# Antibody Fv variants against a muconolactone isomerase domain-containing protein

The target is a muconolactone isomerase domain-containing protein from Alphaproteobacteria.

Target sequence: MQFFALLVRNTEKFTDADFAPLLPGEAEQRRTLYAEGAVRQVWNRGDIPGSGMMFEAGSDADVRSHLATLPLVKAGMMDIAAVVPLQPYPGFGPKR

Starting Fv, with heavy (HC) and light (LC) chains each numbered sequentially: VH: QVQLQESGPGLVKPSETLSLTCTVSGFSVSIPWWHWVRQAPGKGLEWLGVILIKGRTTYNTPFTSRLTISVDTSKNQFSLKLSSVTAADTAVYYCARIDPGFNVHWGQGTLVTVSS VL: EIVLTQSPDFQSVTPKEKVTITCRASQSVHRQLHWYQQKPDQSPKLLIKHASTLESGIPSRFSGSGSGTDFTLTINSLEAEDAATYYCQQDLYLKLTFGQGTKLEIK

This is the structural model for those sequences.
């Protein structure tokens, strides 16, 4: 089952200097989630500092536990704004 | 290259505060993921807590009222204070860096005995 | 709290034999499960990280497997120096927990 997660950087509490030392570890853990098949796609948000992530998981709780492994989430420097379950769009099917 | 070394008194009286310092070399203490773990004689490993960026801490639930972990960036050290100790707090205390990518470094451990 | 339960608590083994230690988590920890070896009067030594990744400098007779709730540490052809206590540990969330330990002795 697929889920879309929206993440927001906590830029009100933390500066770029605070984020910088954690970014290599964040990238490494995101790579791990991708290699394991838990994360299908990752985007930087174009509206505010944060990420969009597409998950393949069994439940909302499963997605949130994967997100809990991210260094920025653990440090309280990234917040989970939404986790949205997705279903296939039926309108591309052969017929109604 | 990253080295952690515990220091502090080996004997503490009941009801007093246990105080330990971990000196970090080869790495800046201002980068987070600094942990304290302890091991009572003949027992398993028990996680105590972690200190993160800007002094943010998370403690193991039984210790939330007695435990303080802090960082001294000027000395490149982090420390543990455990108040109101009893004989049950007798243990080897380890400092460690355990980051989420699982780059792990342990101190050598220091025995603290709580006794009258 | 995520509880890790190891099995067995203790095992006496003959050199060259295959040894299997299990760790069961009270909830899924995905692959956030790690194995340590600890000898008397020493700090824990990381063997396996993220369920199956062998730490640098650890002999290839050690391996780890599993994900979710059920994990296994395997020693293929035990050596005398492997007599120690073994711990699993999880870091899914910020609070860490350890298994109770498995002590291996050599016959």
């Amino acid at each position: 089952m697929q889920f879309f997660a929206l993440l927001v950087r906590n830029t009100e509490k933390f500066t770029d200097a605070d984020f910088a030392p954690l970014l290599p570890g964040e990238a490494e853990q995101r790579r791990t989630l991708y290699a394991e098949g838990a994360v299908r796609q990752v985007w930087n948000r174009g509206d505010i500092p944060g990420s969009g992530m597409m998950f393949e998981a069994g439940s909302d709780a499963d997605v949130r536990s994967h997100l809990a492994t991210l260094p920025l989430v653990k440090a309280g420097m990234m917040d989970i704004a939404a986790v949205v379950p997705l279903q296939p769009y039926p309108g591309f099917g052969p017929k109604r | 290259q990253v080295q952690l070394q515990e220091s502090g008194p080996g004997l503490v009286k009941p009801s007093e505060t246990l105080s330990l310092t971990c000196t970090v070399s080869g790495f800046s203490v201002s980068i987070p993921w600094w942990h304290w773990v302890r091991q009572a004689p003949g027992k398993g490993l028990e996680w105590l807590g972690v200190i993160l960026i800007k002094g943010r801490t998370t403690y193991n639930t039984p210790f939330t009222s007695r435990l303080t972990i802090s960082v001294d960036t000027s000395k490149n050290q982090f420390s543990l204070k455990l108040s109101s100790v009893t004989a049950a707090d007798t243990a080897v205390y380890y400092c460690a860096r355990i980051d989420p990518g699982f780059n792990v470094h342990w101190g050598q451990g220091t025995l603290v005995t709580v006794s009258s | 709290e995520i509880v890790l339960t190891q099995s067995p608590d203790f095992q006496s083994v003959t050199p060259k034999e295959k040894v299997t230690i299990t760790c069961r988590a009270s909830q899924s920890v995905h692959r956030q499960l790690h194995w340590y070896q600890q000898k008397p009067d020493q700090s824990p030594k990381l063997l396996i990280k993220h369920a199956s990744t062998l730490e640098s400098g650890i002999p290839s007779r050690f391996s780890g497997s599993g994900s979710g709730t059920d994990f296994t540490l395997t020693i293929n052809s035990l050596e005398a120096e492997d007599a120690a206590t073994y711990y699993c540990q999880q870091d899914l969330y910020l609070k860490l927990t350890f298994g109770q330990g498995t002590k291996l002795e050599i016959k």

All structures and outcomes are computational predictions, and none has been confirmed by experiment.

## 1. HC Arg56→Ala

HC Arg56, in CDR-H2, only grazes target Phe14, Ala75 and Gly76. Relative to the starting Fv, the swap is predicted to give a roughly equivalent binder. Alanine makes no lasting contact, which suggests that the arginine's glancing contacts contribute little. The starting Fv remains the parent, the best design so far.

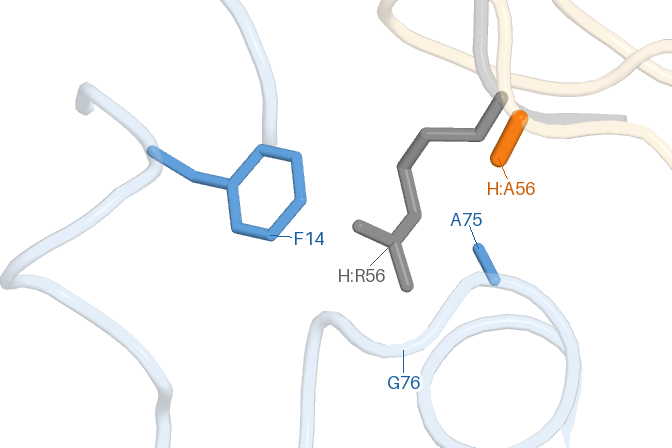
HC Arg56→Ala, with the old side chain in gray, the new one in orange and target Phe14, Ala75 and Gly76 in blue. Each close-up shows one of several predicted models, with close polar atoms joined by dashes; some don't hold up in repeat predictions, and the text doesn't count them.

## 2. HC Ile31→Leu

HC Ile31, in CDR-H1, rests against target Pro21. The predicted affinity conferred by leucine exceeds that of the parent. Leucine touches the same proline, so the contacts alone do not explain the gain. Moving the branch point away from the backbone may let it fit the ring more comfortably. The swap is carried forward.

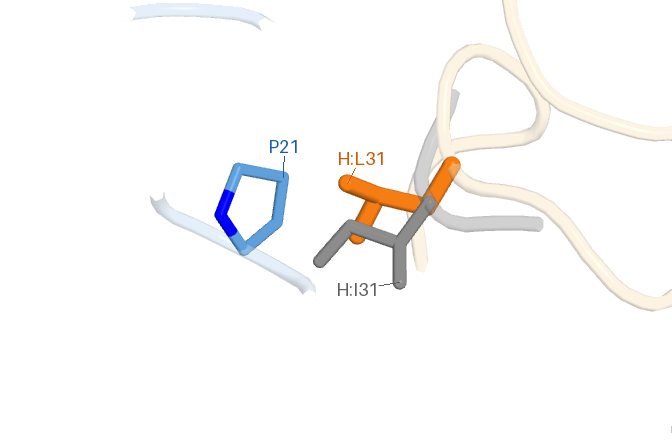
HC Ile31→Leu beside target Pro21.

## 3. LC Tyr93→Gly

LC Tyr93, in CDR-L3, lies against target Ser65 and Ala68, and its backbone hydrogen-bonds to target Lys74. The modelled interaction between the target and the glycine variant suffers severely. The Fv can no longer be placed reliably on the target. Glycine removes the packing surface and probably loosens the backbone that meets Lys74. The parent is retained.

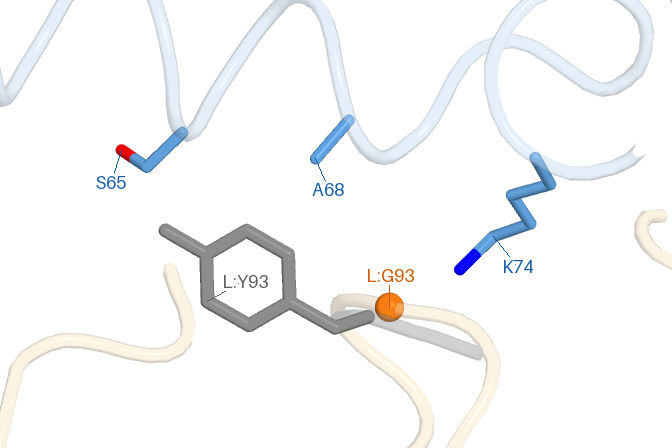
LC Tyr93→Gly, overlaid on the parent's pose, with target Ser65, Ala68 and Lys74.

## 4. HC Pro100→Thr

HC Pro100, in CDR-H3, contacts target Pro71 and Lys74. With threonine here, binding is expected to be compromised. Threonine keeps the contact with Pro71 but loses the one with Lys74. The proline ring likely offers both a nonpolar surface and a backbone restraint that threonine cannot match. The swap is dropped.

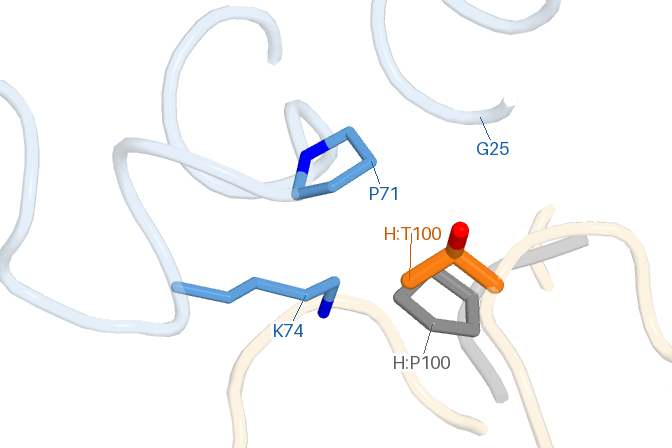
HC Pro100→Thr with target Gly25, Pro71 and Lys74.

## 5. LC Tyr93→Thr

Threonine replaces the CDR-L3 tyrosine that covers target Ser65 and Ala68 and bonds through its backbone to target Lys74. Relative to the parent, the swap makes the Fv a far poorer predicted binder. No dependable binding arrangement emerges. Since threonine fares much as glycine does, a small side chain appears insufficient, and the ring's breadth may be what matters. Tyrosine stays.

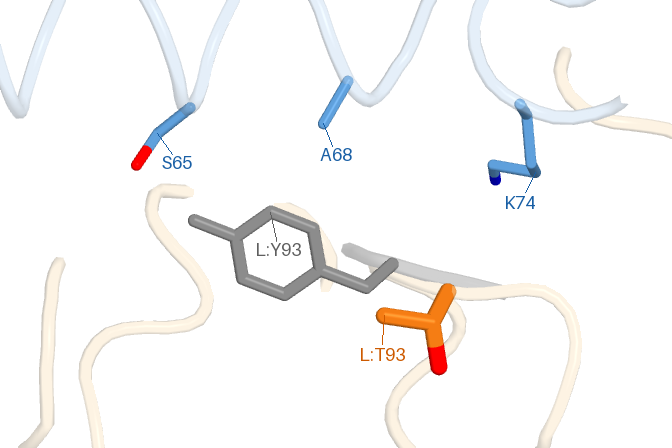
LC Tyr93→Thr with target Ser65, Ala68 and Lys74.

## 6. LC His30→Ser

LC His30, in CDR-L1, hydrogen-bonds to target Ser65 and nestles against both Ser65 and His66. The computed affinity conferred by serine trails that of the parent. The new residue only brushes His66, and the backbone hydrogen bond from LC Tyr93 to target Lys74 also disappears. Serine is probably too short to engage this helix, which may unsettle neighbouring CDR-L3. The parent is unchanged.

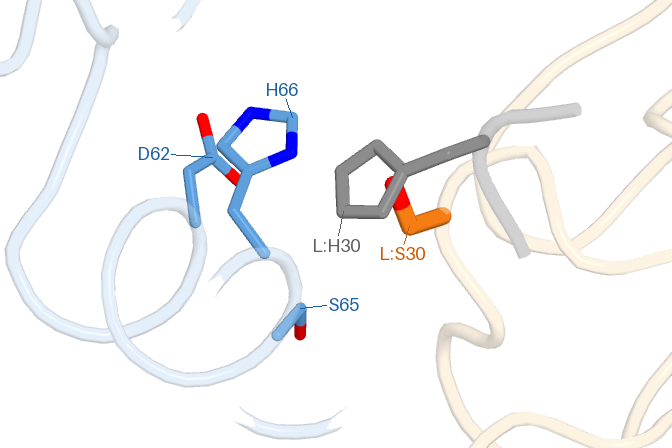
LC His30→Ser with target Asp62, Ser65 and His66.

## 7. LC Arg31→Ala

LC Arg31, in CDR-L1, lies against target Glu36 and forms a salt bridge with it. The predicted interaction between the target and the alanine variant is essentially unaffected. The salt bridge is gone, but the alanine backbone hydrogen-bonds to Glu36. That bond may compensate, or the ion pair may be worth little once the cost of shedding water is paid. The swap is not adopted.

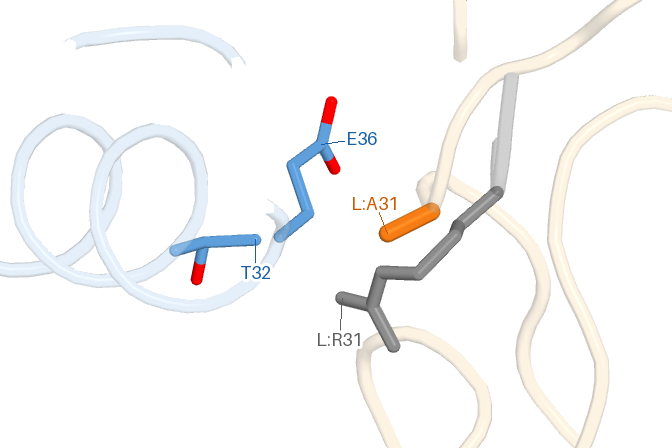
LC Arg31→Ala with target Thr32 and Glu36.

## 8. HC Ile53→Ala

HC Ile53, in CDR-H2, sits against target Phe14 and Asp18. If this swap were made, binding is predicted to be badly compromised. The variant has no well-defined position on the target. A lone methyl group presumably cannot fill the space beside the Phe14 ring, leaving CDR-H2 without a hydrophobic anchor. Isoleucine is retained.

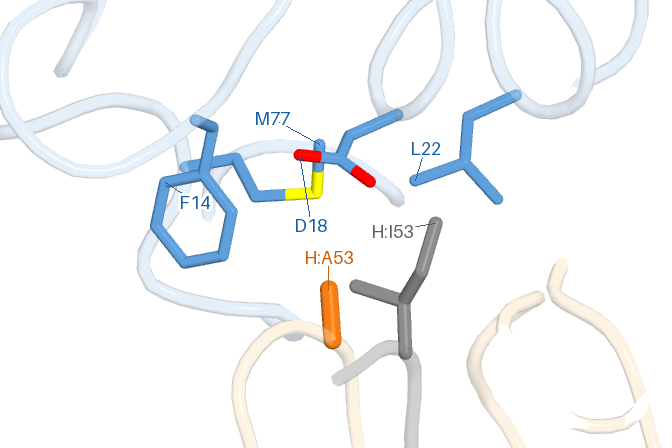
HC Ile53→Ala with target Phe14, Asp18, Leu22 and Met77.

## 9. LC Leu92→Tyr

LC Leu92, in CDR-L3, touches target Ser65 and makes a backbone hydrogen bond to target Lys74. Relative to the parent, tyrosine is predicted to make the Fv a much poorer binder. The geometry of the complex becomes uncertain. One plausible cause is that the longer, rigid ring crowds the helix around Ser65 and pushes the loop away from Lys74. The parent stands.

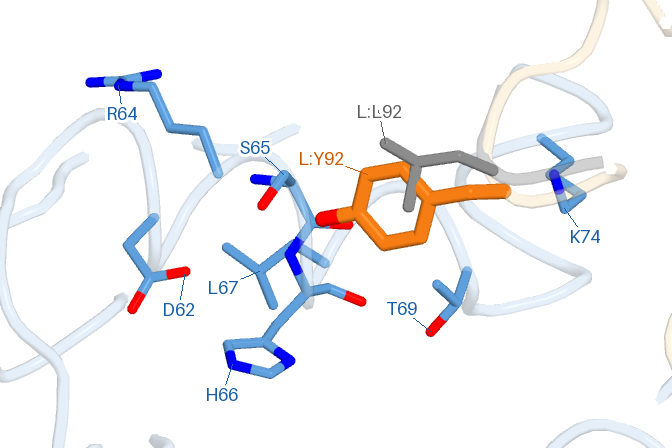
LC Leu92→Tyr, overlaid on the parent's pose, with target residues including Ser65, His66, Thr69 and Lys74.

## 10. HC Pro32→Tyr

HC Pro32, in CDR-H1, meets target Leu22. The modelled affinity conferred by tyrosine falls short of the parent's. Tyrosine reaches both Pro21 and Leu22 on the target, and the surrounding contacts shift. HC Trp33 and HC Ile53 gain target Leu22, and HC Phe102 gains target Pro24. Meanwhile HC Trp33 loses target Lys74, HC Ile53 loses target Asp18, and HC Pro100 loses target Pro71. The bulky ring seems to reseat the heavy chain, trading established contacts for less useful ones. Proline is kept.

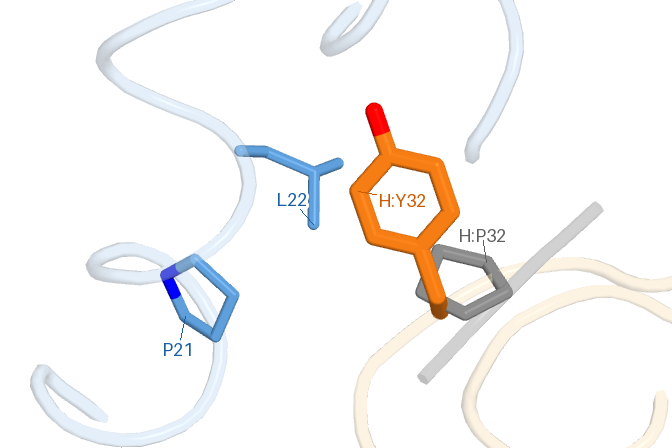
HC Pro32→Tyr with target Pro21 and Leu22.

## 11. HC Leu31→Thr

HC Leu31, carried since variant 2, leans on target Pro21. The computed interaction between the target and the threonine variant suffers. Threonine holds no consistent contact with the target. Together with the preference for leucine over isoleucine, this suggests that Pro21 is best met by nonpolar bulk set farther from the backbone. Leucine remains.

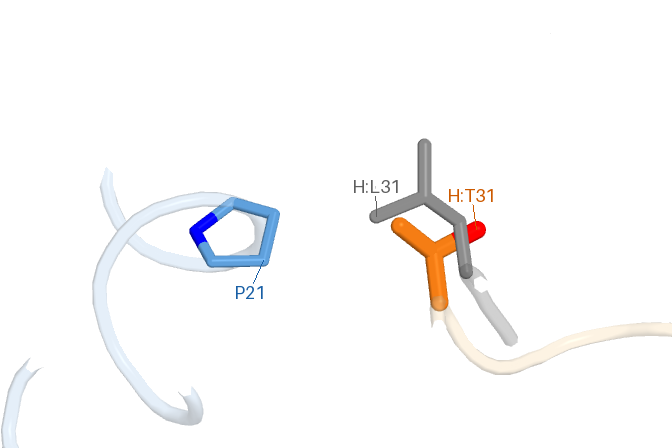
HC Leu31→Thr beside target Pro21.

## 12. HC Trp33→Tyr

HC Trp33, in CDR-H1, spans target Pro71, Lys74 and Ala75. With tyrosine in its place, binding is expected to be greatly compromised. No convincing docked arrangement is found. Aromatic character alone is apparently not enough, and the larger indole may be needed to cover this patch. The swap is discarded.

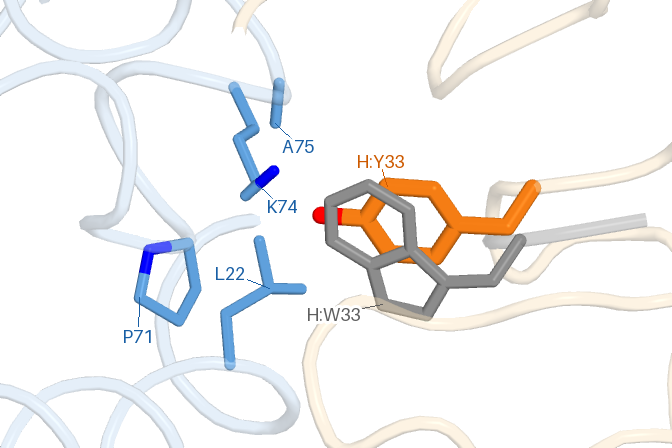
HC Trp33→Tyr with target Leu22, Pro71, Lys74 and Ala75.

## 13. HC Gly101→Leu

HC Gly101, in CDR-H3, has no persistent contact with the target. Relative to the parent, leucine makes the Fv a better predicted binder. The new side chain settles against target Gly25, Glu28 and Gln29. Gly25 probably leaves a hollow on the helix surface, which leucine can fill while meeting the aliphatic portions of the two polar side chains. This variant becomes the parent.

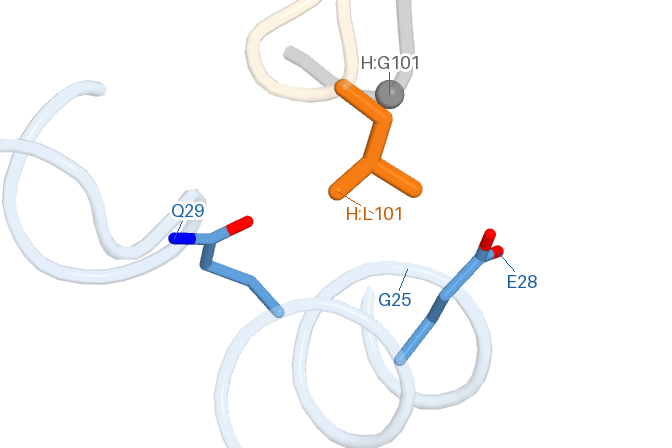
HC Gly101→Leu with target Gly25, Glu28 and Gln29.

## 14. LC His30→Lys

In the current parent, LC His30 hydrogen-bonds to target Asp62 and Ser65 and rests against Ser65 and His66. The predicted affinity conferred by lysine about equals that of the parent. Lysine forms a salt bridge with Asp62, hydrogen-bonds to Ser65 and His66, and preserves the packing. Given the serine result, reach and hydrogen bonding appear to matter more than added charge. Histidine is retained.

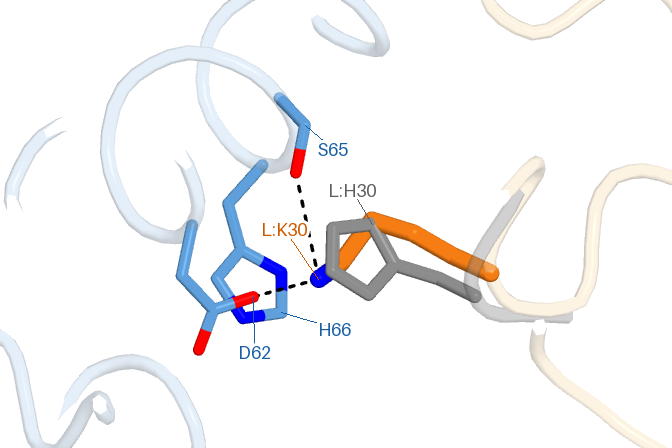
LC His30→Lys with target Asp62, Ser65 and His66.

## 15. HC Arg56→Phe

HC Arg56, in CDR-H2, now lies against target Phe14 and hydrogen-bonds to the backbone of target Ala75. Were phenylalanine introduced, binding would be expected to weaken. The ring still contacts Phe14, but the hydrogen bond is lost. Because alanine is tolerated, albeit in an earlier parent, the penalty may owe more to a rigid ring fitting poorly than to the missing bond. The parent is kept.

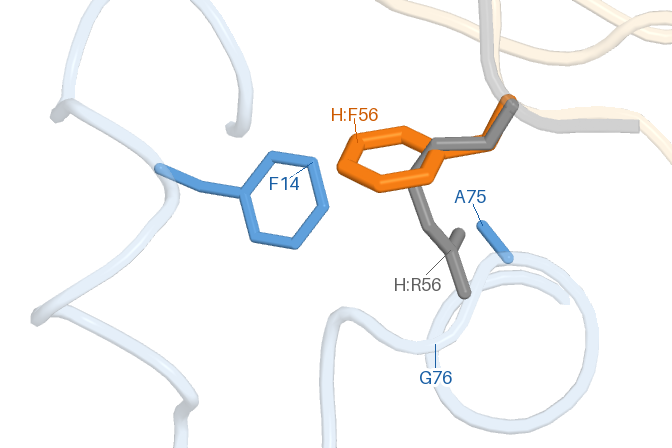
HC Arg56→Phe with target Phe14, Ala75 and Gly76.

## 16. LC Gln32→Leu

LC Gln32, in CDR-L1, abuts target Thr69. The modelled interaction between the target and the leucine variant suffers heavily. The Fv finds no reliable binding orientation, a loss that the Thr69 contact does not readily explain. The amide may suit the polar surroundings or help organize the light-chain loops. The swap is not carried forward.

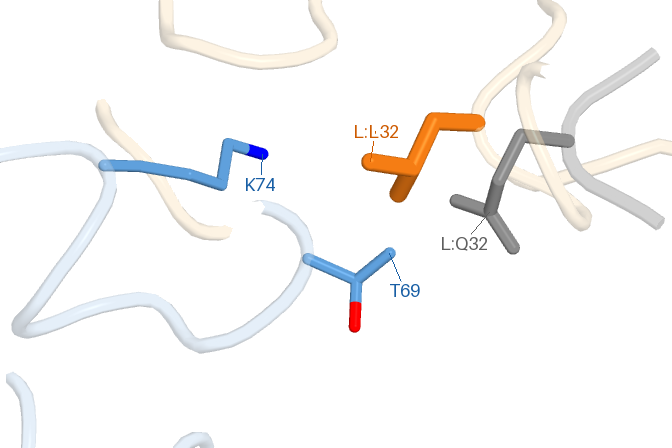
LC Gln32→Leu with target Thr69 and Lys74.

## Best design and what the target favors

The best design is variant 13, carrying HC Ile31→Leu/HC Gly101→Leu. It is predicted to bind far better than the starting Fv, with moderate confidence in the modelled interface.

Final sequence: VH: QVQLQESGPGLVKPSETLSLTCTVSGFSVSLPWWHWVRQAPGKGLEWLGVILIKGRTTYNTPFTSRLTISVDTSKNQFSLKLSSVTAADTAVYYCARIDPLFNVHWGQGTLVTVSS VL: EIVLTQSPDFQSVTPKEKVTITCRASQSVHRQLHWYQQKPDQSPKLLIKHASTLESGIPSRFSGSGSGTDFTLTINSLEAEDAATYYCQQDLYLKLTFGQGTKLEIK

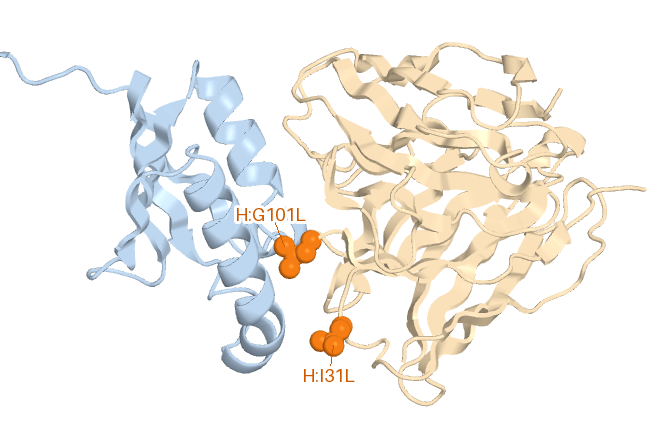
The whole final complex, with the target in pale blue, the Fv in pale orange and side chains that differ from the start as orange spheres.

On the heavy chain, the predictions favor closely fitted nonpolar side chains. The apparent anchors are HC Trp33, over target Pro71, Lys74 and Ala75, and HC Ile53, beside target Phe14. Leucine is preferred at HC 31, facing target Pro21, and at HC 101, over target Gly25. Proline outperforms the alternative tried at both HC 32 and HC 100.

On the light chain, they favor LC Leu92 and LC Tyr93 against the target helix around Ser65, with their backbones bonded to target Lys74. LC 32 is best left as glutamine, and LC 30 suits a hydrogen-bonding side chain with reach, either histidine or lysine. LC Arg31 and HC Arg56 tolerate alanine in the parents tested, and neither removing the salt bridge at LC 31 nor adding one at LC 30 changes predicted binding appreciably.

The predictions argue against shrinking HC Leu31, HC Trp33, HC Ile53, LC His30 or LC Tyr93, against leucine at LC 32, and against aromatic rings at HC 32, HC 56 or LC 92. Added bulk appears to help where there is room for it, as at HC 101, and to hurt where the fit is already close.